Biochemist: What is the target?

Structural biologist: A PDZ domain-containing protein from Nitrospirota, possibly just one domain of it. The site spans a helix, several strands and nearby loops.

Biochemist: The target sequence is: MRRLFVLFLIGWLAVEAPPAGWLGLTVQELTPQIAMRLGLRVREGVFVAAVQSGSPADRGGIRAGDVLLSLDGKKIATPEALRQEVSKISPGTSIAVTLYRDQRERTVQISVGAPPREAV

The starting antibody Fv, numbered sequentially along each chain, is: VH: QVQLVQSGAEVKKPGASVKVSCKASGYNFTDYFMHWVRQAPGQGLEWMGWIAPDDGRTNYTQMFQGRVTMTRDTSISTAYMEVSRLRSDDTAVYYCARIGFFQSDDSNEDVWGKGTTVTVSS VL: QSALTQPPSASGSPGQSVTISCTGTSSGVGVMDQVSWYQQHPGKAPKLMIYEGYRRPSGVPDRFSGSKSGNTASLTVSGLQAEDEADYYCSSLNLEELVVFGGGTKLTVL

Computed backbone of the complex, before any changes:
Amino acid sequence: MRRLFVLFLIGWLAVEAPPAGWLGLTVQELTPQIAMRLGLRVREGVFVAAVQSGSPADRGGIRAGDVLLSLDGKKIATPEALRQEVSKISPGTSIAVTLYRDQRERTVQISVGAPPREAV
Amino acid sequence: QVQLVQSGAEVKKPGASVKVSCKASGYNFTDYFMHWVRQAPGQGLEWMGWIAPDDGRTNYTQMFQGRVTMTRDTSISTAYMEVSRLRSDDTAVYYCARIGFFQSDDSNEDVWGKGTTVTVSS
Amino acid sequence: QSALTQPPSASGSPGQSVTISCTGTSSGVGVMDQVSWYQQHPGKAPKLMIYEGYRRPSGVPDRFSGSKSGNTASLTVSGLQAEDEADYYCSSLNLEELVVFGGGTKLTVL
């Protein structure tokens, strides 16, 4: 019954070899309730719940409680969008991450890493 | 040098109110939340809430909703915490603090006031 | 009742190591992988020893270390000295309750 959706099969043939970028973050979507509880002025972004010790994010200065706003100027509104954008970036590439911390925006430079073997 | 200087000890009767001040120096007062934490004699630390000094937004624990008011005066870099309808179990040391969950600079230090003892007795 | 559970006491001899645990309930530490540890001497304000799970503020000796495994955070104090005798509190950011403190652990150095 179900064929591949409207998508033509040609688009599925070129499966991937992706660069598999990784930052070492545990994140969740910034909801209005979380923003209100934390006193945040930003209305959307990706809330950083944890940063793995020694990860690219740790070394680049991302902290728990940050709200990630963009990667290299591209707005990031959800954890899924963040994961997708980071996974497209080759390990070793430096990116600018704009984040909200202490009621103001900041930009940090992060050298994207490869996932740990266990995380794959 | 970052410093929080709190007002002096208070003795109050049940049903009264108390207002504690916390003067900040050595940093940009409006850039950081001010937290209030209390500690009853022989007890642990109890978080009460925070105030955002830039526009005065507040968040209080459910226990203190309706009894606590946190305010600030940015012209003198001072935060205030007021508890109304005091009960004997409000006897505690009340601390103001800049807590590191939201610290952004390389100092990475919490800053705590020395505490203000509030005694509620009849 | 605190959402963060600590043992009420711990002890060790000078030069030894002691680990103090901080265990979240089903909605506690697991929400944030970022636990802070505070030291409090009698009559004094709390002093931050560990933040964001494992980081040390300037001036805190490296014999204080923090770690997390599952729903339990740990503070390890190695090379115990007499001045380490104090109360120790864990604290976590809980998105439902916001800031939570553990009940505290009295560390005695024998």

Structural biologist: All the structures and binding outcomes we discuss are computational predictions, not measurements. Each mutant is compared with the baseline, the best design so far.

Biochemist: What's the likely effect of heavy-chain p.Ala52Lys, in CDR-H2?

Structural biologist: Likely a loss in binding. Neither the starting design nor this mutant docks convincingly, so no contact explains it.

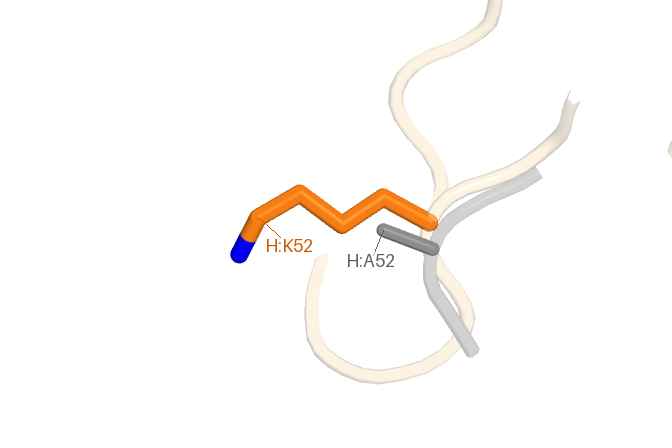
Heavy-chain p.Ala52Lys, old binder overlaid on the new pose, with old side chains gray, new ones orange and target residues blue, though none is near enough here. Dashes in these pictures mark polar contacts in a single prediction; the text goes by what most predictions agree on, which may be fewer bonds.

Biochemist: Is heavy-chain p.Phe33Trp in CDR-H1, with p.Ser104Gly in CDR-H3, an upgrade?

Structural biologist: No, a predicted downgrade. One change enlarges a ring and the other adds flexibility, but the pose stays uncertain and their effects can't be separated.

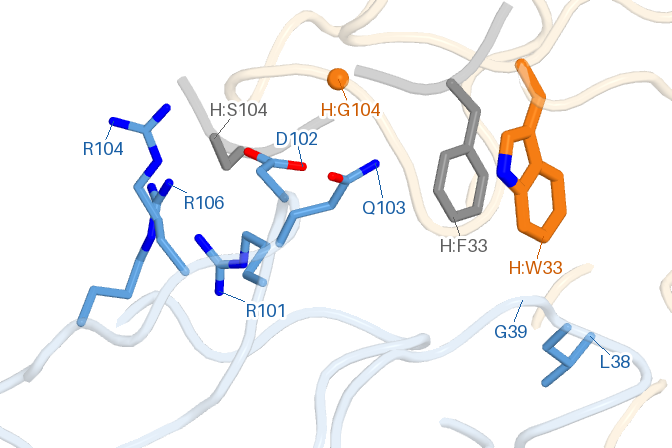
Heavy-chain p.Phe33Trp and p.Ser104Gly, with target Leu38, Gly39, Asp102 and Gln103.

Biochemist: Is light-chain p.Leu95Gly, in CDR-L3, an improvement over the baseline?

Structural biologist: No, it's a predicted step backward. Glycine gives up a hydrophobic side chain, though without a reliable pose I can't name a lost partner.

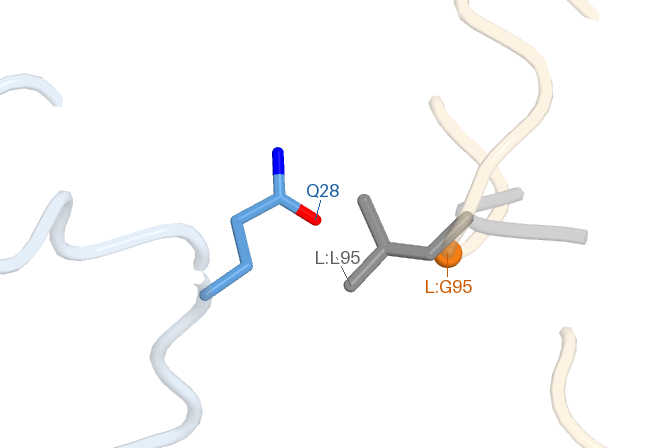
Light-chain p.Leu95Gly and target Gln28, with the old binder overlaid on the new pose.

Biochemist: Does heavy-chain p.Asp55Leu, in CDR-H2, make a weaker binder?

Structural biologist: Yes, weaker in the prediction. It removes a negative charge, but the binder's placement is too doubtful to say why that matters.

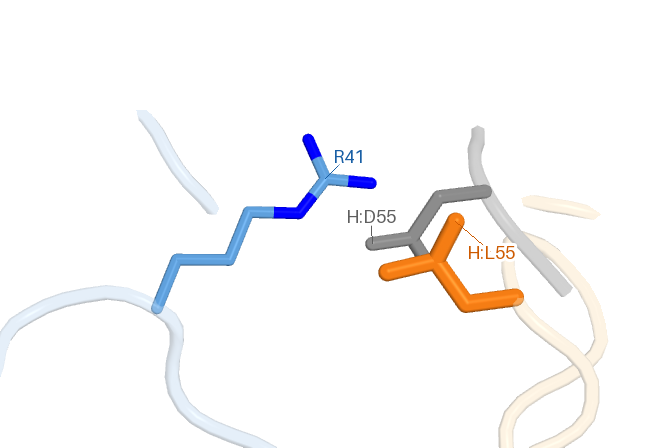
Heavy-chain p.Asp55Leu, with target Arg41.

Biochemist: Does heavy-chain p.Asp31Glu in CDR-H1, with light-chain p.Leu98Gln in CDR-L3, improve binding, or is it a liability?

Structural biologist: It's a predicted liability. An acid lengthens and a hydrophobic residue turns polar; with docking still unresolved, neither can be singled out.

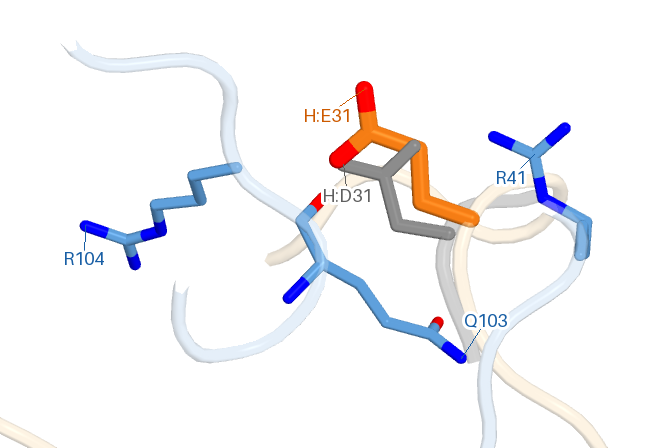
Heavy-chain p.Asp31Glu and target Arg41, Gln103 and Arg104, with the old binder overlaid on the new pose.

Biochemist: What is the net effect of light-chain p.Tyr54Ser, in CDR-L2?

Structural biologist: Essentially no net effect is predicted. Dropping the ring leaves the pose unsettled, and the starting design remains the baseline.

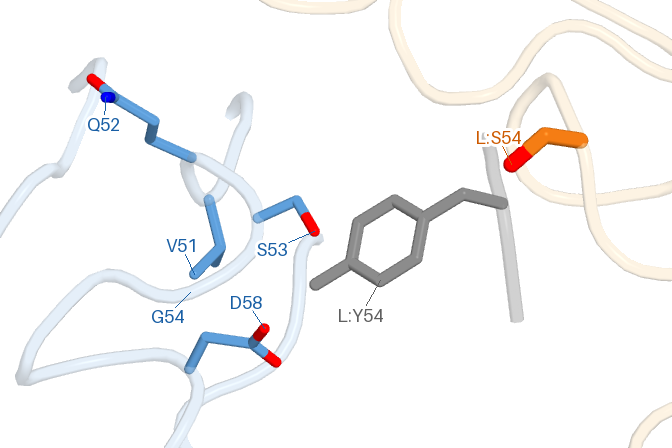
Light-chain p.Tyr54Ser, with target Val51, Gln52, Ser53 and Asp58.

Biochemist: What's the likely effect of light-chain p.Val31Ile with p.Gln34Leu, both in CDR-L1?

Structural biologist: Likely a gain in binding. A credible pose now emerges: light-chain Ile31 rests against target Phe47 and Ala49 on a strand, and light-chain Leu34 meets target Ala64 in a loop. Extra hydrophobic surface plausibly suits these nonpolar partners, though neither change is isolated. Both enter the baseline.

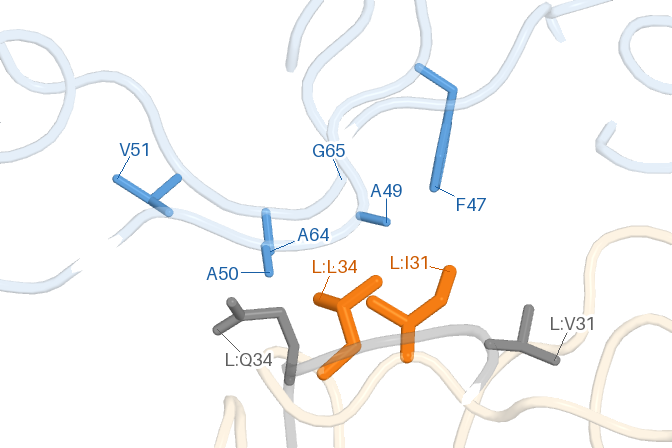
Light-chain p.Val31Ile and p.Gln34Leu, with target Phe47, Ala49 and Ala64.

Biochemist: Is heavy-chain p.Phe33Tyr an upgrade?

Structural biologist: No, a computed downgrade. The baseline's phenylalanine lies against target Gly39, and with tyrosine the pose becomes unreliable again. Glycine lets a ring approach the backbone closely, perhaps leaving little room for a hydroxyl. That would also fit the earlier tryptophan, although it came with another change.

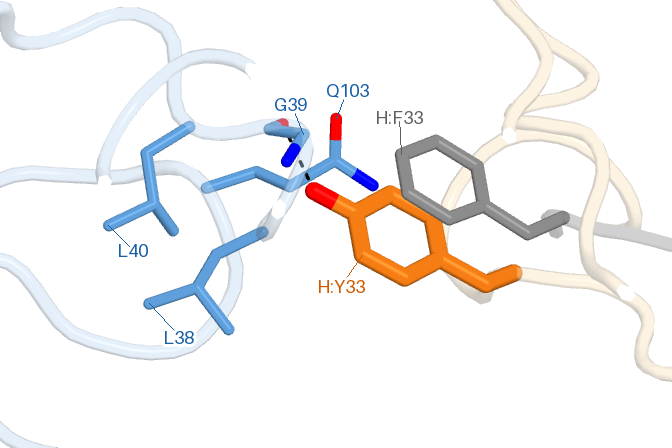
Heavy-chain p.Phe33Tyr, with target Leu38, Gly39, Leu40 and Gln103.

Biochemist: Is light-chain p.Leu98Ala an improvement over the baseline?

Structural biologist: Yes, a large predicted improvement. Leucine presses against target Arg37 and Leu38 in the helix, whereas alanine only grazes them. Meanwhile, the backbone of light-chain Leu95 gains a hydrogen bond to target Arg37. I infer that less bulk lets CDR-L3 seat better, room that the earlier glutamine would not have provided. Alanine joins the baseline.

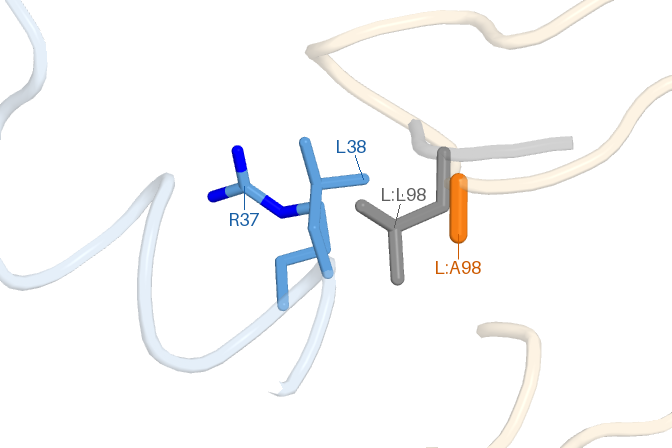
Light-chain p.Leu98Ala, with target Arg37 and Leu38.

Biochemist: Does heavy-chain p.Phe33Ser make a weaker binder?

Structural biologist: Yes, much weaker in the model. The ring's contact with target Gly39 disappears, and serine finds no lasting partner. With larger rings also faring poorly, this position seems to need phenylalanine's particular size and nonpolar face.

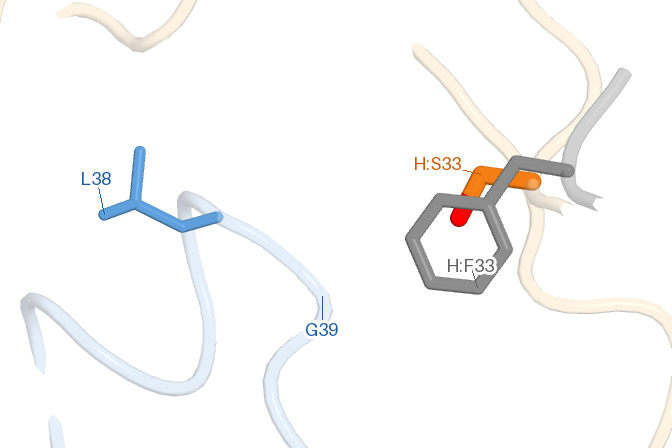
Heavy-chain p.Phe33Ser, with target Leu38 and Gly39.

Biochemist: Does heavy-chain p.Arg57Ile, in CDR-H2, improve binding, or is it a liability?

Structural biologist: It's a major predicted liability. The arginine sits near target Arg41, a potential repulsion, while isoleucine just brushes target Met36. Heavy-chain Phe33 gains contact with target Arg41, and light-chain Leu95 trades target Ile34 for Leu38. But heavy-chain Trp50 and Asn59 lose their packing against target Leu38 and Arg37, respectively. Disturbing the fit along the helix probably outweighs any electrostatic relief.

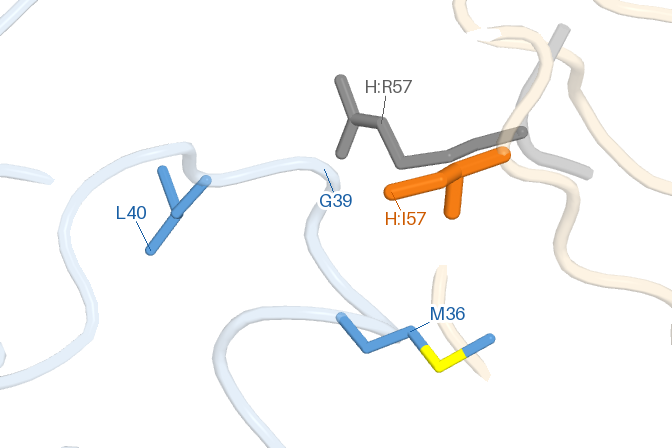
Heavy-chain p.Arg57Ile, with target Met36, Gly39 and Leu40.

Biochemist: What is the net effect of heavy-chain p.Ile99Met with p.Phe102Ile, both in CDR-H3?

Structural biologist: A predicted net loss in binding. Neither residue at heavy-chain position 99 holds a consistent target contact. Heavy-chain Phe102 leans on target Leu40, whereas its replacement only skims target Asp102, and light-chain Asp33 loses contact with target Ala64. Losing the ring may be the cost, but the methionine could contribute indirectly.

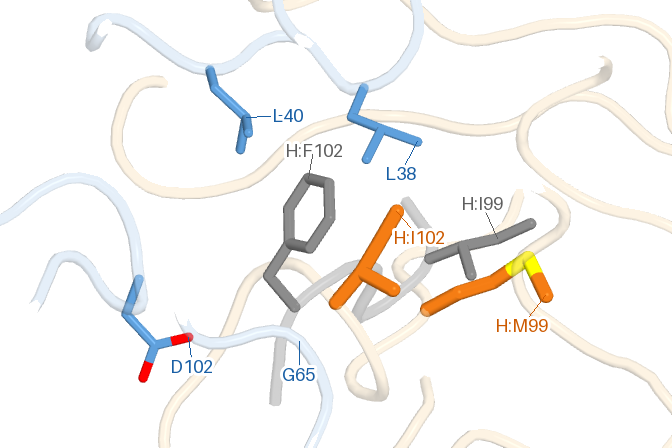
Heavy-chain p.Ile99Met and p.Phe102Ile, with target Leu38, Leu40 and Asp102.

Biochemist: What's the likely effect of light-chain p.Leu95Glu?

Structural biologist: Likely a large loss in binding. Leucine nestles against target Gln28, Ile34 and Phe47; glutamate keeps only the backbone hydrogen bond to target Arg37. Light-chain Asp33 also loses its hold on target Val51 and Ala64. There are gains: heavy-chain Asn59 hydrogen-bonds to target Arg37, light-chain Ala98 settles against that arginine, and light-chain Arg55 forms a salt bridge with target Asp58. Apparently they can't replace a hydrophobic anchor, which glycine also lacked.

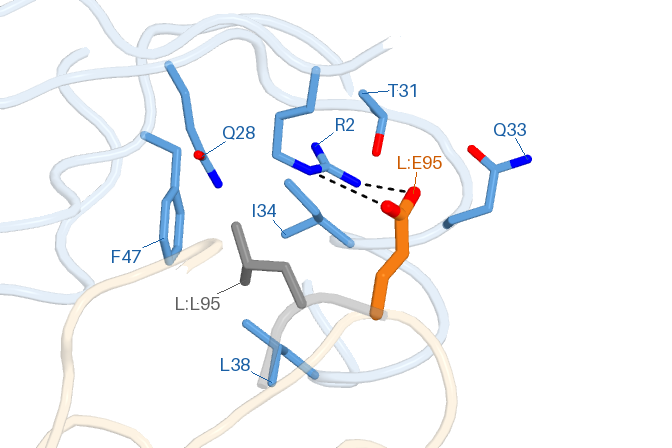
Light-chain p.Leu95Glu, with target Gln28, Ile34, Leu38 and Phe47.

Biochemist: Is light-chain p.Glu96Met, next along CDR-L3, an upgrade?

Structural biologist: No, more of a predicted sidegrade. Both residues hydrogen-bond to target Arg37 through their backbone, which may explain the tolerance. The backbone of heavy-chain Ser104 gains a hydrogen bond to target Asp102, without evident benefit. The baseline keeps glutamate.

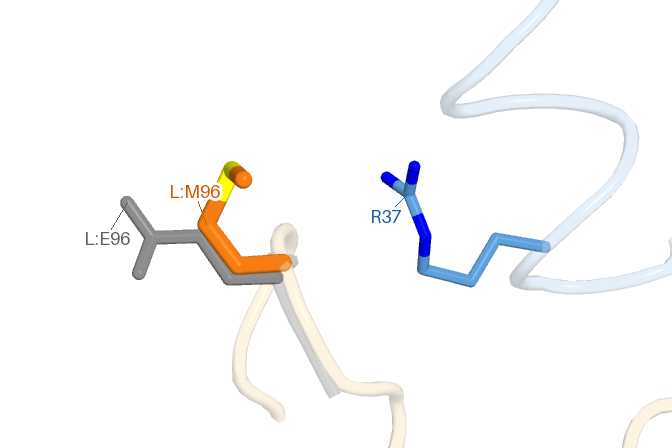
Light-chain p.Glu96Met, with target Arg37.

Biochemist: Is light-chain p.Asp33Arg, in CDR-L1, an improvement over the baseline?

Structural biologist: No, it's predicted to be a big step backward. Aspartate fits against target Ala50 and Ala64 and hydrogen-bonds to the backbone of target Val51. With arginine, no trustworthy pose remains. A long, positive side chain probably cannot reproduce that short acceptor's close fit at the strand.

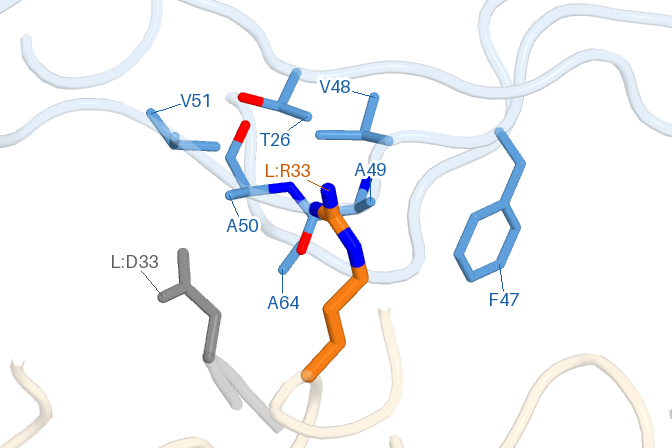
Light-chain p.Asp33Arg overlaid on the earlier design's pose, with target Ala50, Val51 and Ala64.

Biochemist: Does light-chain p.Gly30Ile, also in CDR-L1, make a weaker binder?

Structural biologist: No, it's predicted to be much stronger. Neither glycine nor isoleucine makes sustained contact with the target. Yet in CDR-H3, heavy-chain Gln103 gains a hydrogen bond to target Asp102, and heavy-chain Asp106 a salt bridge with target Arg106. Replacing glycine may stiffen CDR-L1 and adjust the docking, but the contacts don't establish that link. This mutant becomes the baseline.

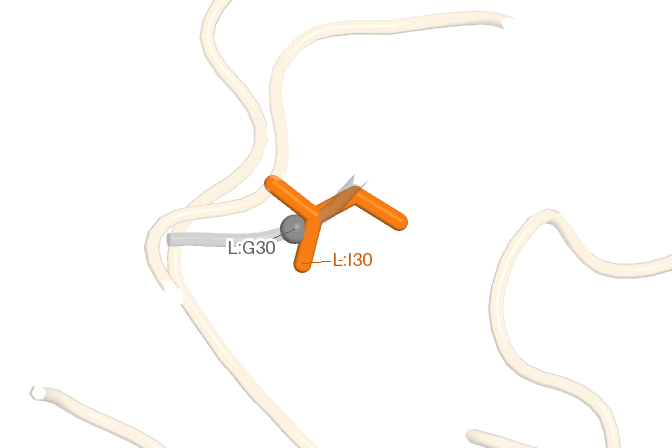
Light-chain p.Gly30Ile, with no target residue near enough to draw.

Biochemist: Which design is best overall?

Structural biologist: That last one, carrying light-chain p.Gly30Ile, p.Val31Ile, p.Gln34Leu and p.Leu98Ala with the original heavy chain. It is predicted to bind far better than the start, with a confidently modelled interface.

Its sequence is: VH: QVQLVQSGAEVKKPGASVKVSCKASGYNFTDYFMHWVRQAPGQGLEWMGWIAPDDGRTNYTQMFQGRVTMTRDTSISTAYMEVSRLRSDDTAVYYCARIGFFQSDDSNEDVWGKGTTVTVSS VL: QSALTQPPSASGSPGQSVTISCTGTSSGVIIMDLVSWYQQHPGKAPKLMIYEGYRRPSGVPDRFSGSKSGNTASLTVSGLQAEDEADYYCSSLNLEEAVVFGGGTKLTVL

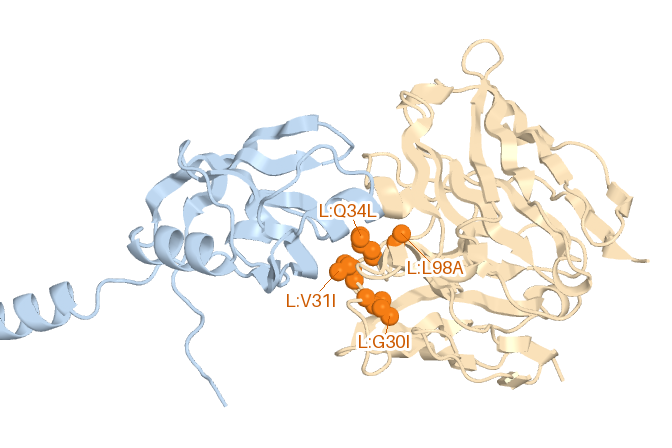
The final complex, target pale blue and binder pale orange, with side chains that differ from the start as orange spheres.

Biochemist: So what does this target want from a binder?

Structural biologist: The predictions favor hydrophobic cover for target Ile34, Leu38, Phe47, Ala49 and Ala64, supplied by light-chain Ile31, Leu34, Leu93 and Leu95 and heavy-chain Trp50 and Phe102. They favor phenylalanine at heavy-chain position 33, against target Gly39, and a short acceptor, light-chain Asp33, at the target Val51 backbone. Light-chain position 98 does best small, letting the neighboring CDR-L3 backbone hydrogen-bond to target Arg37. Light-chain position 30 prefers isoleucine to glycine, apparently indirectly.

Acids meet the target's arginines in the final model: heavy-chain Asp54 and Asp55 pair with target Arg41, and heavy-chain Asp106 with target Arg63 and Arg106. Heavy-chain Arg57, which there hydrogen-bonds to the target Gly39 backbone, looks worth keeping despite the nearby positive charge.

The predictions argue against charging or removing the light-chain Leu95 side chain, resizing heavy-chain Phe33, putting arginine at light-chain position 33, or crowding the target's helix at light-chain position 98.